Interviewer: The target is an XRE family transcriptional regulator from Paenibacillaceae: MKVTIKAARVNSGMKSKDVAKALGLSANGYCRKENGHNKFYIDEIAQLSRMFKVPFENFFEAECLYKTQ

The starting design is an 80-residue minibinder: SKELRAEIDRVISYLVYEAEDEEILKSEAKKFVKKNIGRKKLIDAVIETFKEMGKEADDEDKEEFGKMAKTVEELYEEAQ

Predicted complex (target, then binder):
Amino acid sequence: MKVTIKAARVNSGMKSKDVAKALGLSANGYCRKENGHNKFYIDEIAQLSRMFKVPFENFFEAECLYKTQ
Amino acid sequence: SKELRAEIDRVISYLVYEAEDEEILKSEAKKFVKKNIGRKKLIDAVIETFKEMGKEADDEDKEEFGKMAKTVEELYEEAQ
Repeated sequence: MKVTIKAARVNSGMKSKDVAKALGLSANGYCRKENGHNKFYIDEIAQLSRMFKVPFENFFEAECLYKTQ
Repeated sequence: SKELRAEIDRVISYLVYEAEDEEILKSEAKKFVKKNIGRKKLIDAVIETFKEMGKEADDEDKEEFGKMAKTVEELYEEAQ
């Protein structure tokens, strides 16, 4: 039941620019995070969990935080 | 440089967030190109960044970012 943030966004029908704006990120900055070049902060993933209606622990991007602490 | 990268990201975000439709995109991209006509490195970097964003994007975002790259590129060619 793990999903990527990108897959959740596409399934929600939201464009990357709309999510980037909602998180207060530059458009390129969001794209880099969504594509794995930079990491999302915990609060960003929490907001994405609410936005996409996916439990926080089901995001692959949260797995590192979930497993190590 | 760090300053150039920040400027590129600001331009990208401005065009992405302000270009609500194709007519507005063309108008804003034309202003950007005209204001920066002598700054080839900046304009090229903006075009390349849009291309890179589109290359990794899902199908719908790919079309949008590709259109933005093409619009800036064509307007730059026309202005020269």

How does it sit?

Designer: Binder helix 1 lies against target Lys17, Lys21, Ala27 and Asn28. Helix 3 reaches from target Ala27 to His37, and the following loop and helix 4 bring acidic side chains to target Arg9 and Lys17. All structures here are predicted, and every binding verdict is computed from them rather than measured.

Interviewer: Compared with the start, does R5K, E56S and E64A improve predicted binding?

Designer: No, it declines sharply, and no reliable pose emerges. Binder Glu56 had hydrogen-bonded to target His37, and Glu64 had paired with target Lys17, while Arg5 only grazed the target. Shortening both glutamates plausibly removes anchors, but the three substitutions cannot be separated.

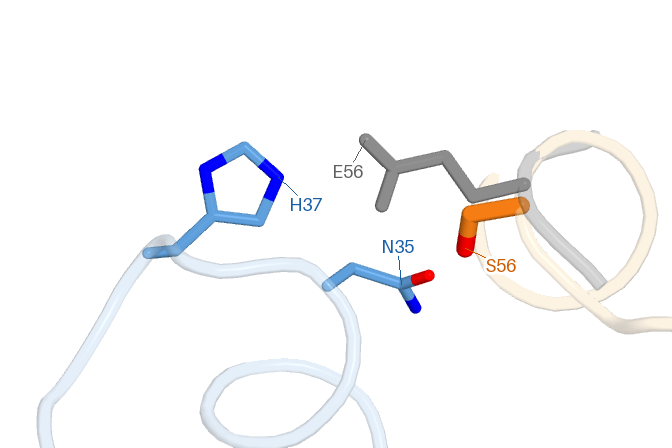
E56S laid onto the starting pose, with the old side chain gray, the new one orange, and target Asn35 and His37 blue. These views use one predicted model apiece and draw its polar contacts as dashes; the description keeps to bonds found in a majority of the models.

Interviewer: Is Y17F predicted to be affinity-enhancing, affinity-reducing or neutral?

Designer: Affinity-enhancing, so it becomes the current lead. Binder Tyr17 hydrogen-bonded to the backbone of target Leu25 and Ala27. Phenylalanine gives that up, stays against target Lys17, Lys21 and Ala27, and adds Ala20. This patch of alanines and lysine hydrocarbon stems seems to prefer a nonpolar ring.

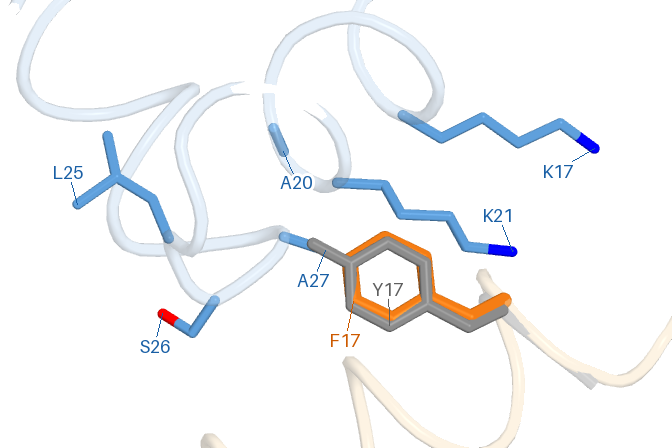
Y17F among target Lys17, Ala20, Lys21 and Ala27.

Interviewer: Would you expect D58S with E64A to strengthen, weaken or preserve binding?

Designer: Weaken it greatly, by this estimate. The variant cannot be placed with confidence. Binder Asp58 and Glu64 formed salt bridges with target Arg9 and Lys17, so removing both charges probably costs attraction to that basic surface.

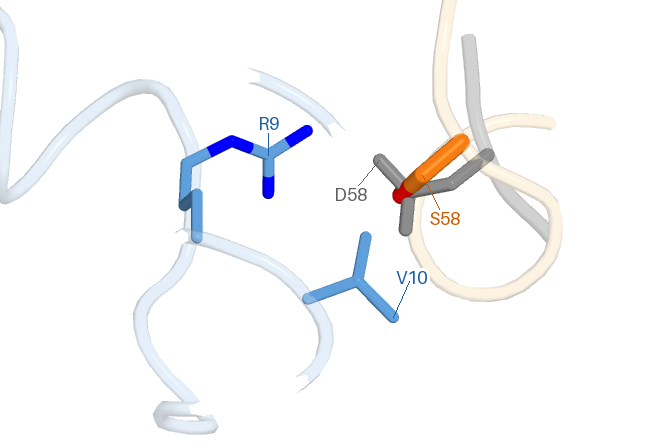
D58S laid onto the earlier pose, beside target Arg9 and Val10.

Interviewer: Does V16D, E56Y and F65Y improve modelled binding over the current lead?

Designer: No, it falls steeply, with no dependable pose. A charge replaces binder Val16, which rested on target Lys17 and Ala27, and tyrosines alter the residues facing target His37 and Cys31. Either charge burial or crowding could be responsible.

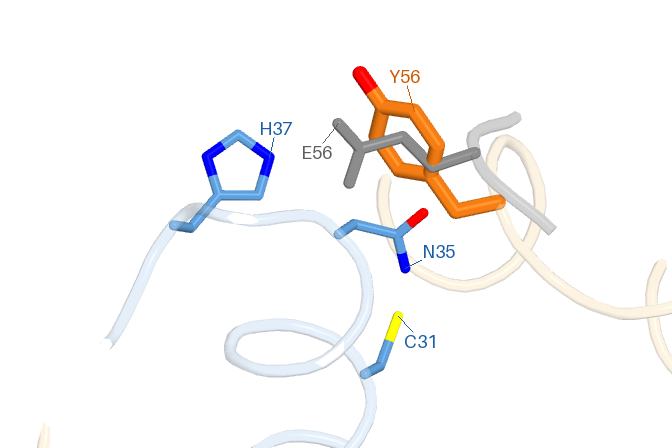
E56Y near target Cys31, Asn35 and His37.

Interviewer: How would you classify R5D?

Designer: Neutral for predicted affinity, and it is not kept. Neither arginine nor aspartate at binder position 5 holds a lasting target contact, which may be why reversing the charge matters little.

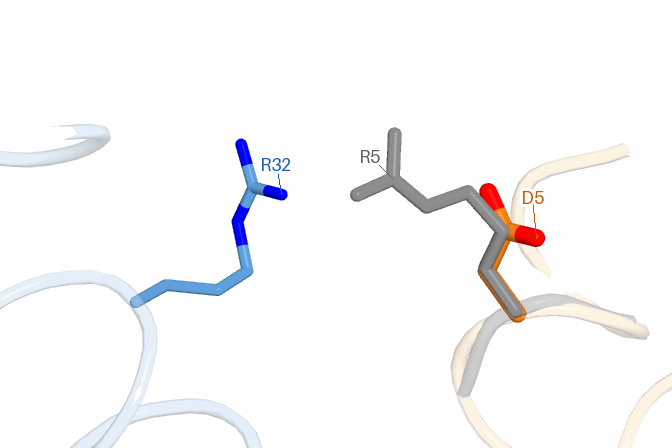
R5D with target Arg32.

Interviewer: What is your estimate for I12V, F17H and D58E?

Designer: Much weaker predicted binding. Binder Val12 loses a faint contact, His17 lacks the ring's packing against target Ala20 and Ala27, and Glu58 leaves target Arg9 for Lys6. Binder Asp59 picks up Arg9, but this and other new contacts apparently do not compensate.

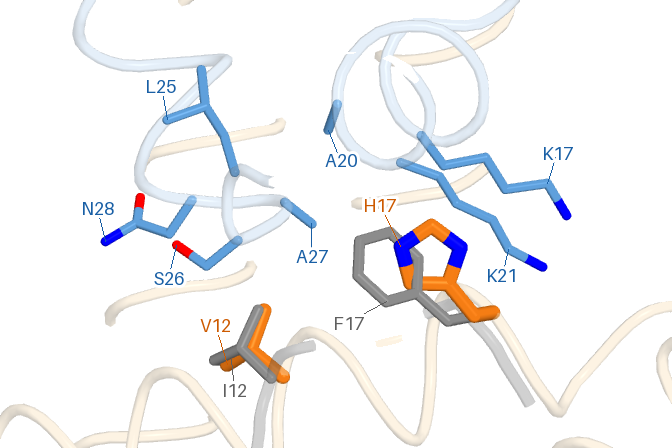
F17H and I12V near target Lys17, Lys21, Ala27 and Asn28.

Interviewer: Is computed binding better with V16Y and M53L?

Designer: No, it is far worse, and the placement is uncertain. Binder Val16 and Met53 both touched target Ala27. A bulky ring and a branched leucine may fit that shared space poorly.

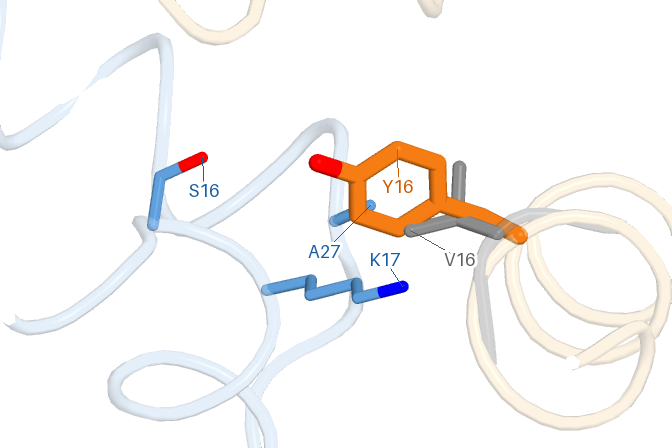
V16Y beside target Ser16, Lys17 and Ala27.

Interviewer: Which class does E60Y fall into?

Designer: Affinity-reducing, as modelled. In the binder's loop, Tyr60 keeps the glutamate's contact with target Lys15 and adds Gly13, so the contacts do not explain the decline. Losing negative charge near a basic patch is one possibility.

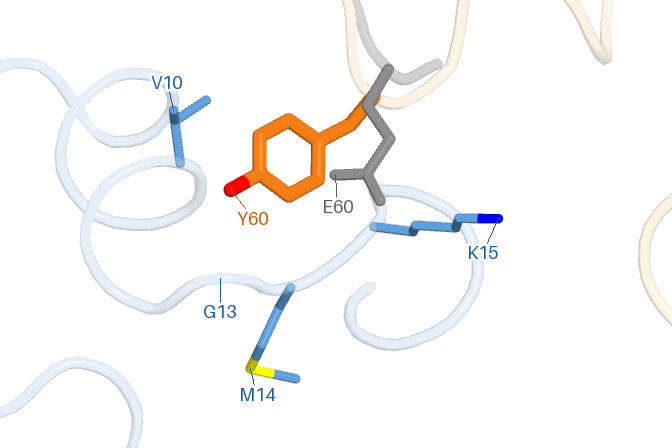
E60Y near target Gly13, Met14 and Lys15.

Interviewer: Should S13T with F17Y strengthen, weaken or preserve binding?

Designer: Weaken it substantially, by prediction. Binder Thr13 retains the hydrogen bond to target Ala27's backbone. Tyr17 gains backbone hydrogen bonds but loses packing against target Ala20 and Ala27. That fits a preference for phenylalanine, though threonine may contribute.

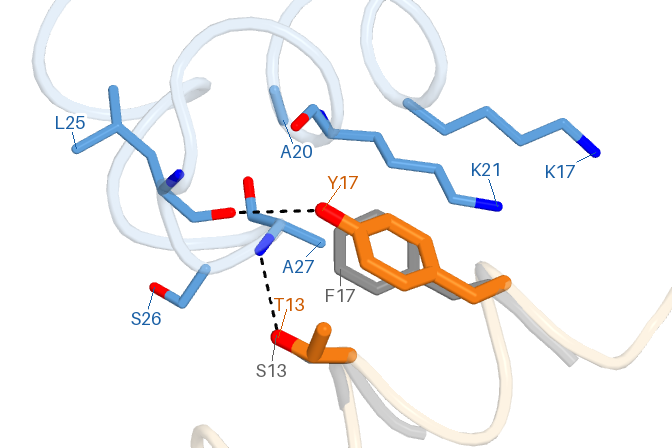
F17Y and S13T near target Lys17, Lys21, Leu25 and Ala27.

Interviewer: Does M53K, E56A and E64H improve on the current lead?

Designer: No, predicted binding drops heavily, leaving no trustworthy pose. The substitutions put a charge by target Ala27, remove the side chain reaching target His37, and take away target Lys17's acidic partner. Any could matter.

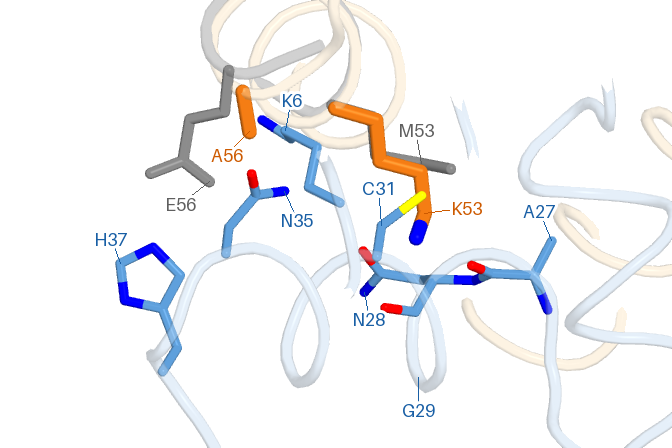
E56A and M53K laid onto the earlier pose, near target Ala27, Asn28, Asn35 and His37.

Interviewer: Is the S13D, E60S and K67L variant enhancing, reducing or neutral?

Designer: Affinity-enhancing in the prediction, and all three join Y17F in the current lead. Binder Asp13 keeps the bond to target Ala27's backbone and adds contact with Ser26. Binder Ser60 only brushes the target, and position 67 stays clear. Elsewhere, binder Thr49 and Asp61 gain packing, while Phe17 loses target Ala20. No single substitution can take the credit.

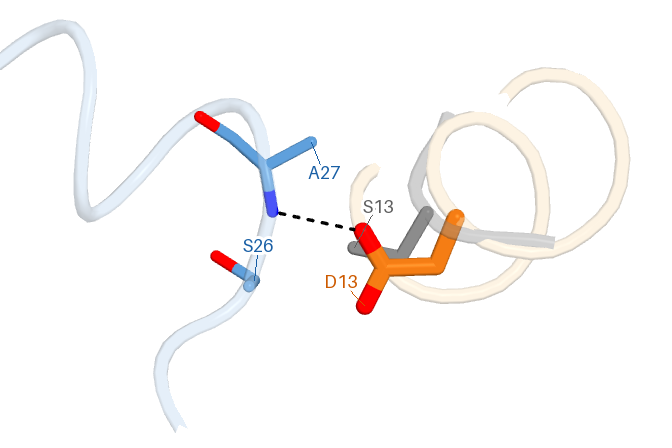
S13D beside target Ser26 and Ala27.

Interviewer: What do you expect from T49H with E56H?

Designer: Greatly weakened binding, by this estimate. Binder His49 hydrogen-bonds to target Asn28, but His56 loses target Asn35 and His37, keeping only its backbone bond to Lys6. Binder Asp61 and Glu64 also lose contacts, so the disruption appears to spread.

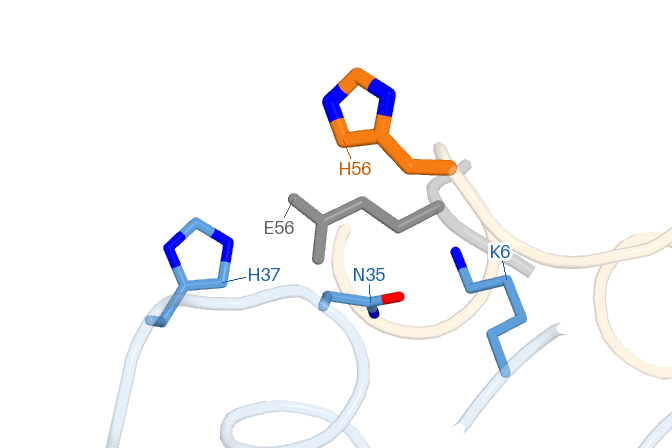
E56H with target Lys6, Asn35 and His37.

Interviewer: Is predicted binding improved by F17Y with E56I?

Designer: No, it declines sharply. Binder Tyr17 loses target Ala27, and Ile56 packs against target Cys31, Arg32 and His37 without the glutamate's hydrogen bonds. Binder Asp58 switches from target Arg9 to Lys6, and Asp9 loses its bond to target Asn28, suggesting a shifted interface.

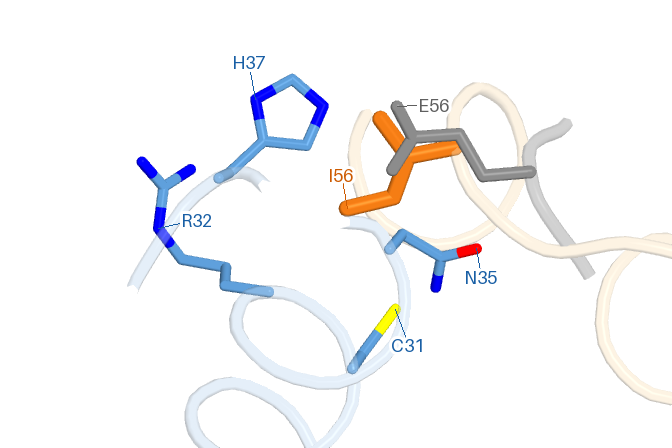
E56I near target Cys31, Arg32, Asn35 and His37.

Interviewer: How do you classify R5D with G54A?

Designer: Affinity-enhancing, as computed, and both enter the current lead. Neither new residue steadily touches the target, so contacts offer no explanation. Alanine may stabilize binder helix 3 better than glycine. R5D alone looked neutral, but on an earlier lead, so that remains an inference.

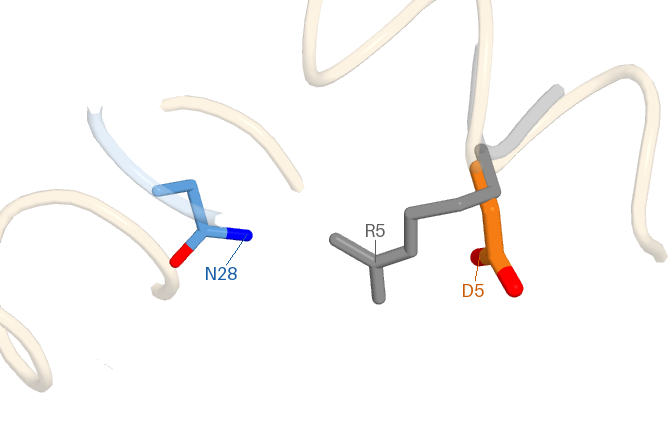
R5D with target Asn28.

Interviewer: Does K26R strengthen, weaken or preserve modelled binding?

Designer: Preserves it, by this estimate, and the current lead stays. Binder position 26 lies on helix 2, where neither basic side chain engages the target.

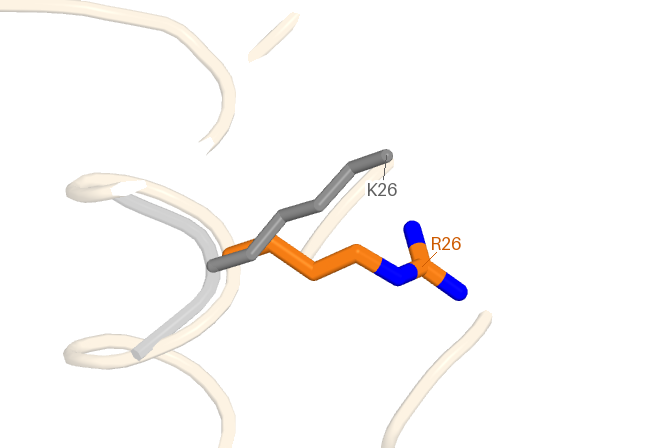
K26R, with no target residue close enough to draw.

Interviewer: Does D13K, F17Y and D61E improve predicted binding?

Designer: No, it is far poorer. Binder Lys13 loses the hydrogen bond to target Ala27, and Tyr17 stops packing against target Lys17 and Ala27. Binder Glu61 keeps target Arg9 and Ser16 and adds contacts, so the helix 1 losses are plausible causes, though unproven.

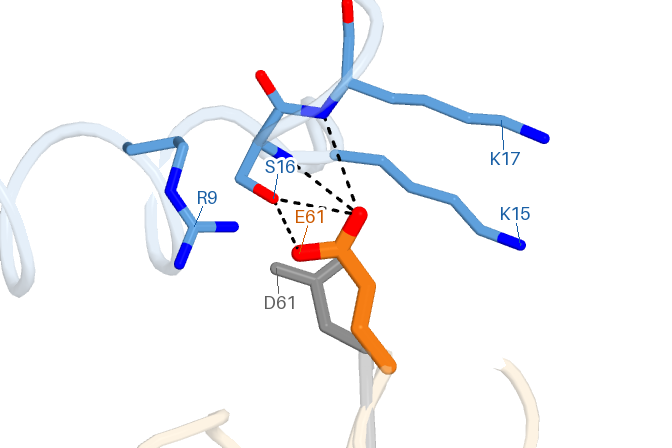
D61E among target Arg9, Lys15, Ser16 and Lys17.

Interviewer: Which class fits D58E with E64K?

Designer: Strongly affinity-reducing, in the prediction. Binder Glu58 leaves target Arg9 and Val10 for Lys6. Binder Lys64 gives up salbridges to target Lys15 and Lys17 and sets a positive charge beside the latter. Both changes probably spoil the charge pairing.

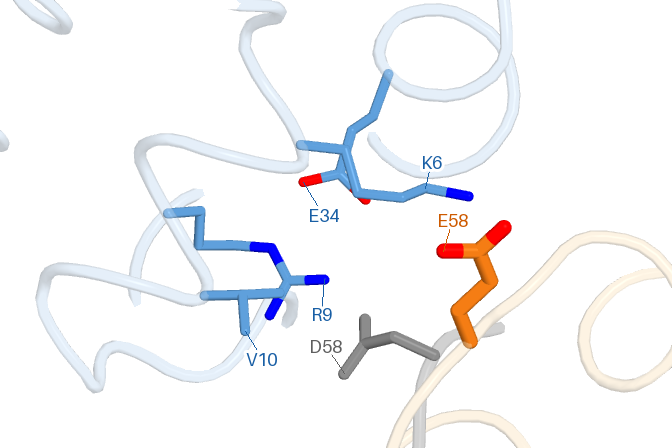
D58E near target Lys6, Arg9, Val10 and Glu34.

Interviewer: What is your estimate for F17I?

Designer: It weakens predicted binding. Binder Phe17 lay across target Lys17, Lys21 and Ala27, whereas isoleucine holds no stable contact, and binder Val16 also loses target Ala27. Being nonpolar seems insufficient without the ring's reach.

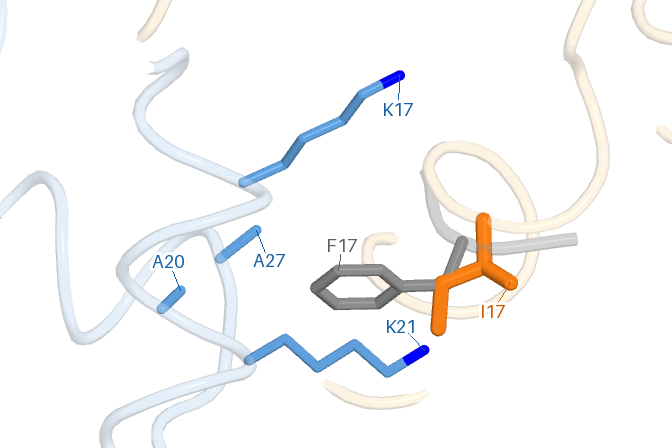
F17I near target Lys17, Ala20, Lys21 and Ala27.

Interviewer: Which design is best overall?

Designer: The one carrying R5D, S13D, Y17F, G54A, E60S and K67L, predicted to bind far better than the start, with a confidently modelled interface: SKELDAEIDRVIDYLVFEAEDEEILKSEAKKFVKKNIGRKKLIDAVIETFKEMAKEADDSDKEEFGLMAKTVEELYEEAQ

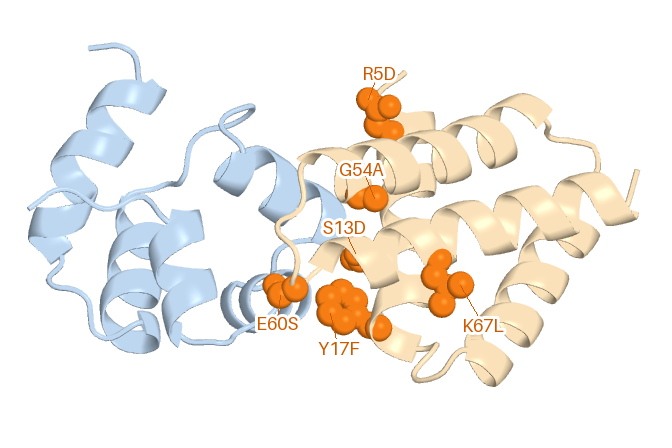
The final complex, with the target pale blue, the binder pale orange, and side chains that differ from the start as orange spheres.

Interviewer: What does this target want from a binder?

Designer: The predictions favor nonpolar packing around target Ala27, supplied by binder Val16, Phe17 and Met53. Position 17 has the clearest evidence, with phenylalanine beating both tyrosine and isoleucine. Nearby, binder Asp13 bonds to that alanine's backbone, Asp9 and Thr49 meet target Asn28, and Phe65 covers target Cys31.

They also favor a row of acids: binder Glu56 for target His37, Asp58 and Asp61 for target Arg9, and Glu64 for target Lys15 and Lys17. Length seems to matter alongside charge, since both Glu58 variants lose that position's bridge to Arg9.

They disfavor removing or reversing those charges, placing bulk or charge at binder positions 16 and 53, and tyrosine at 60. Most of those warnings come from combined substitutions, so they apply more firmly to each patch than to any one residue.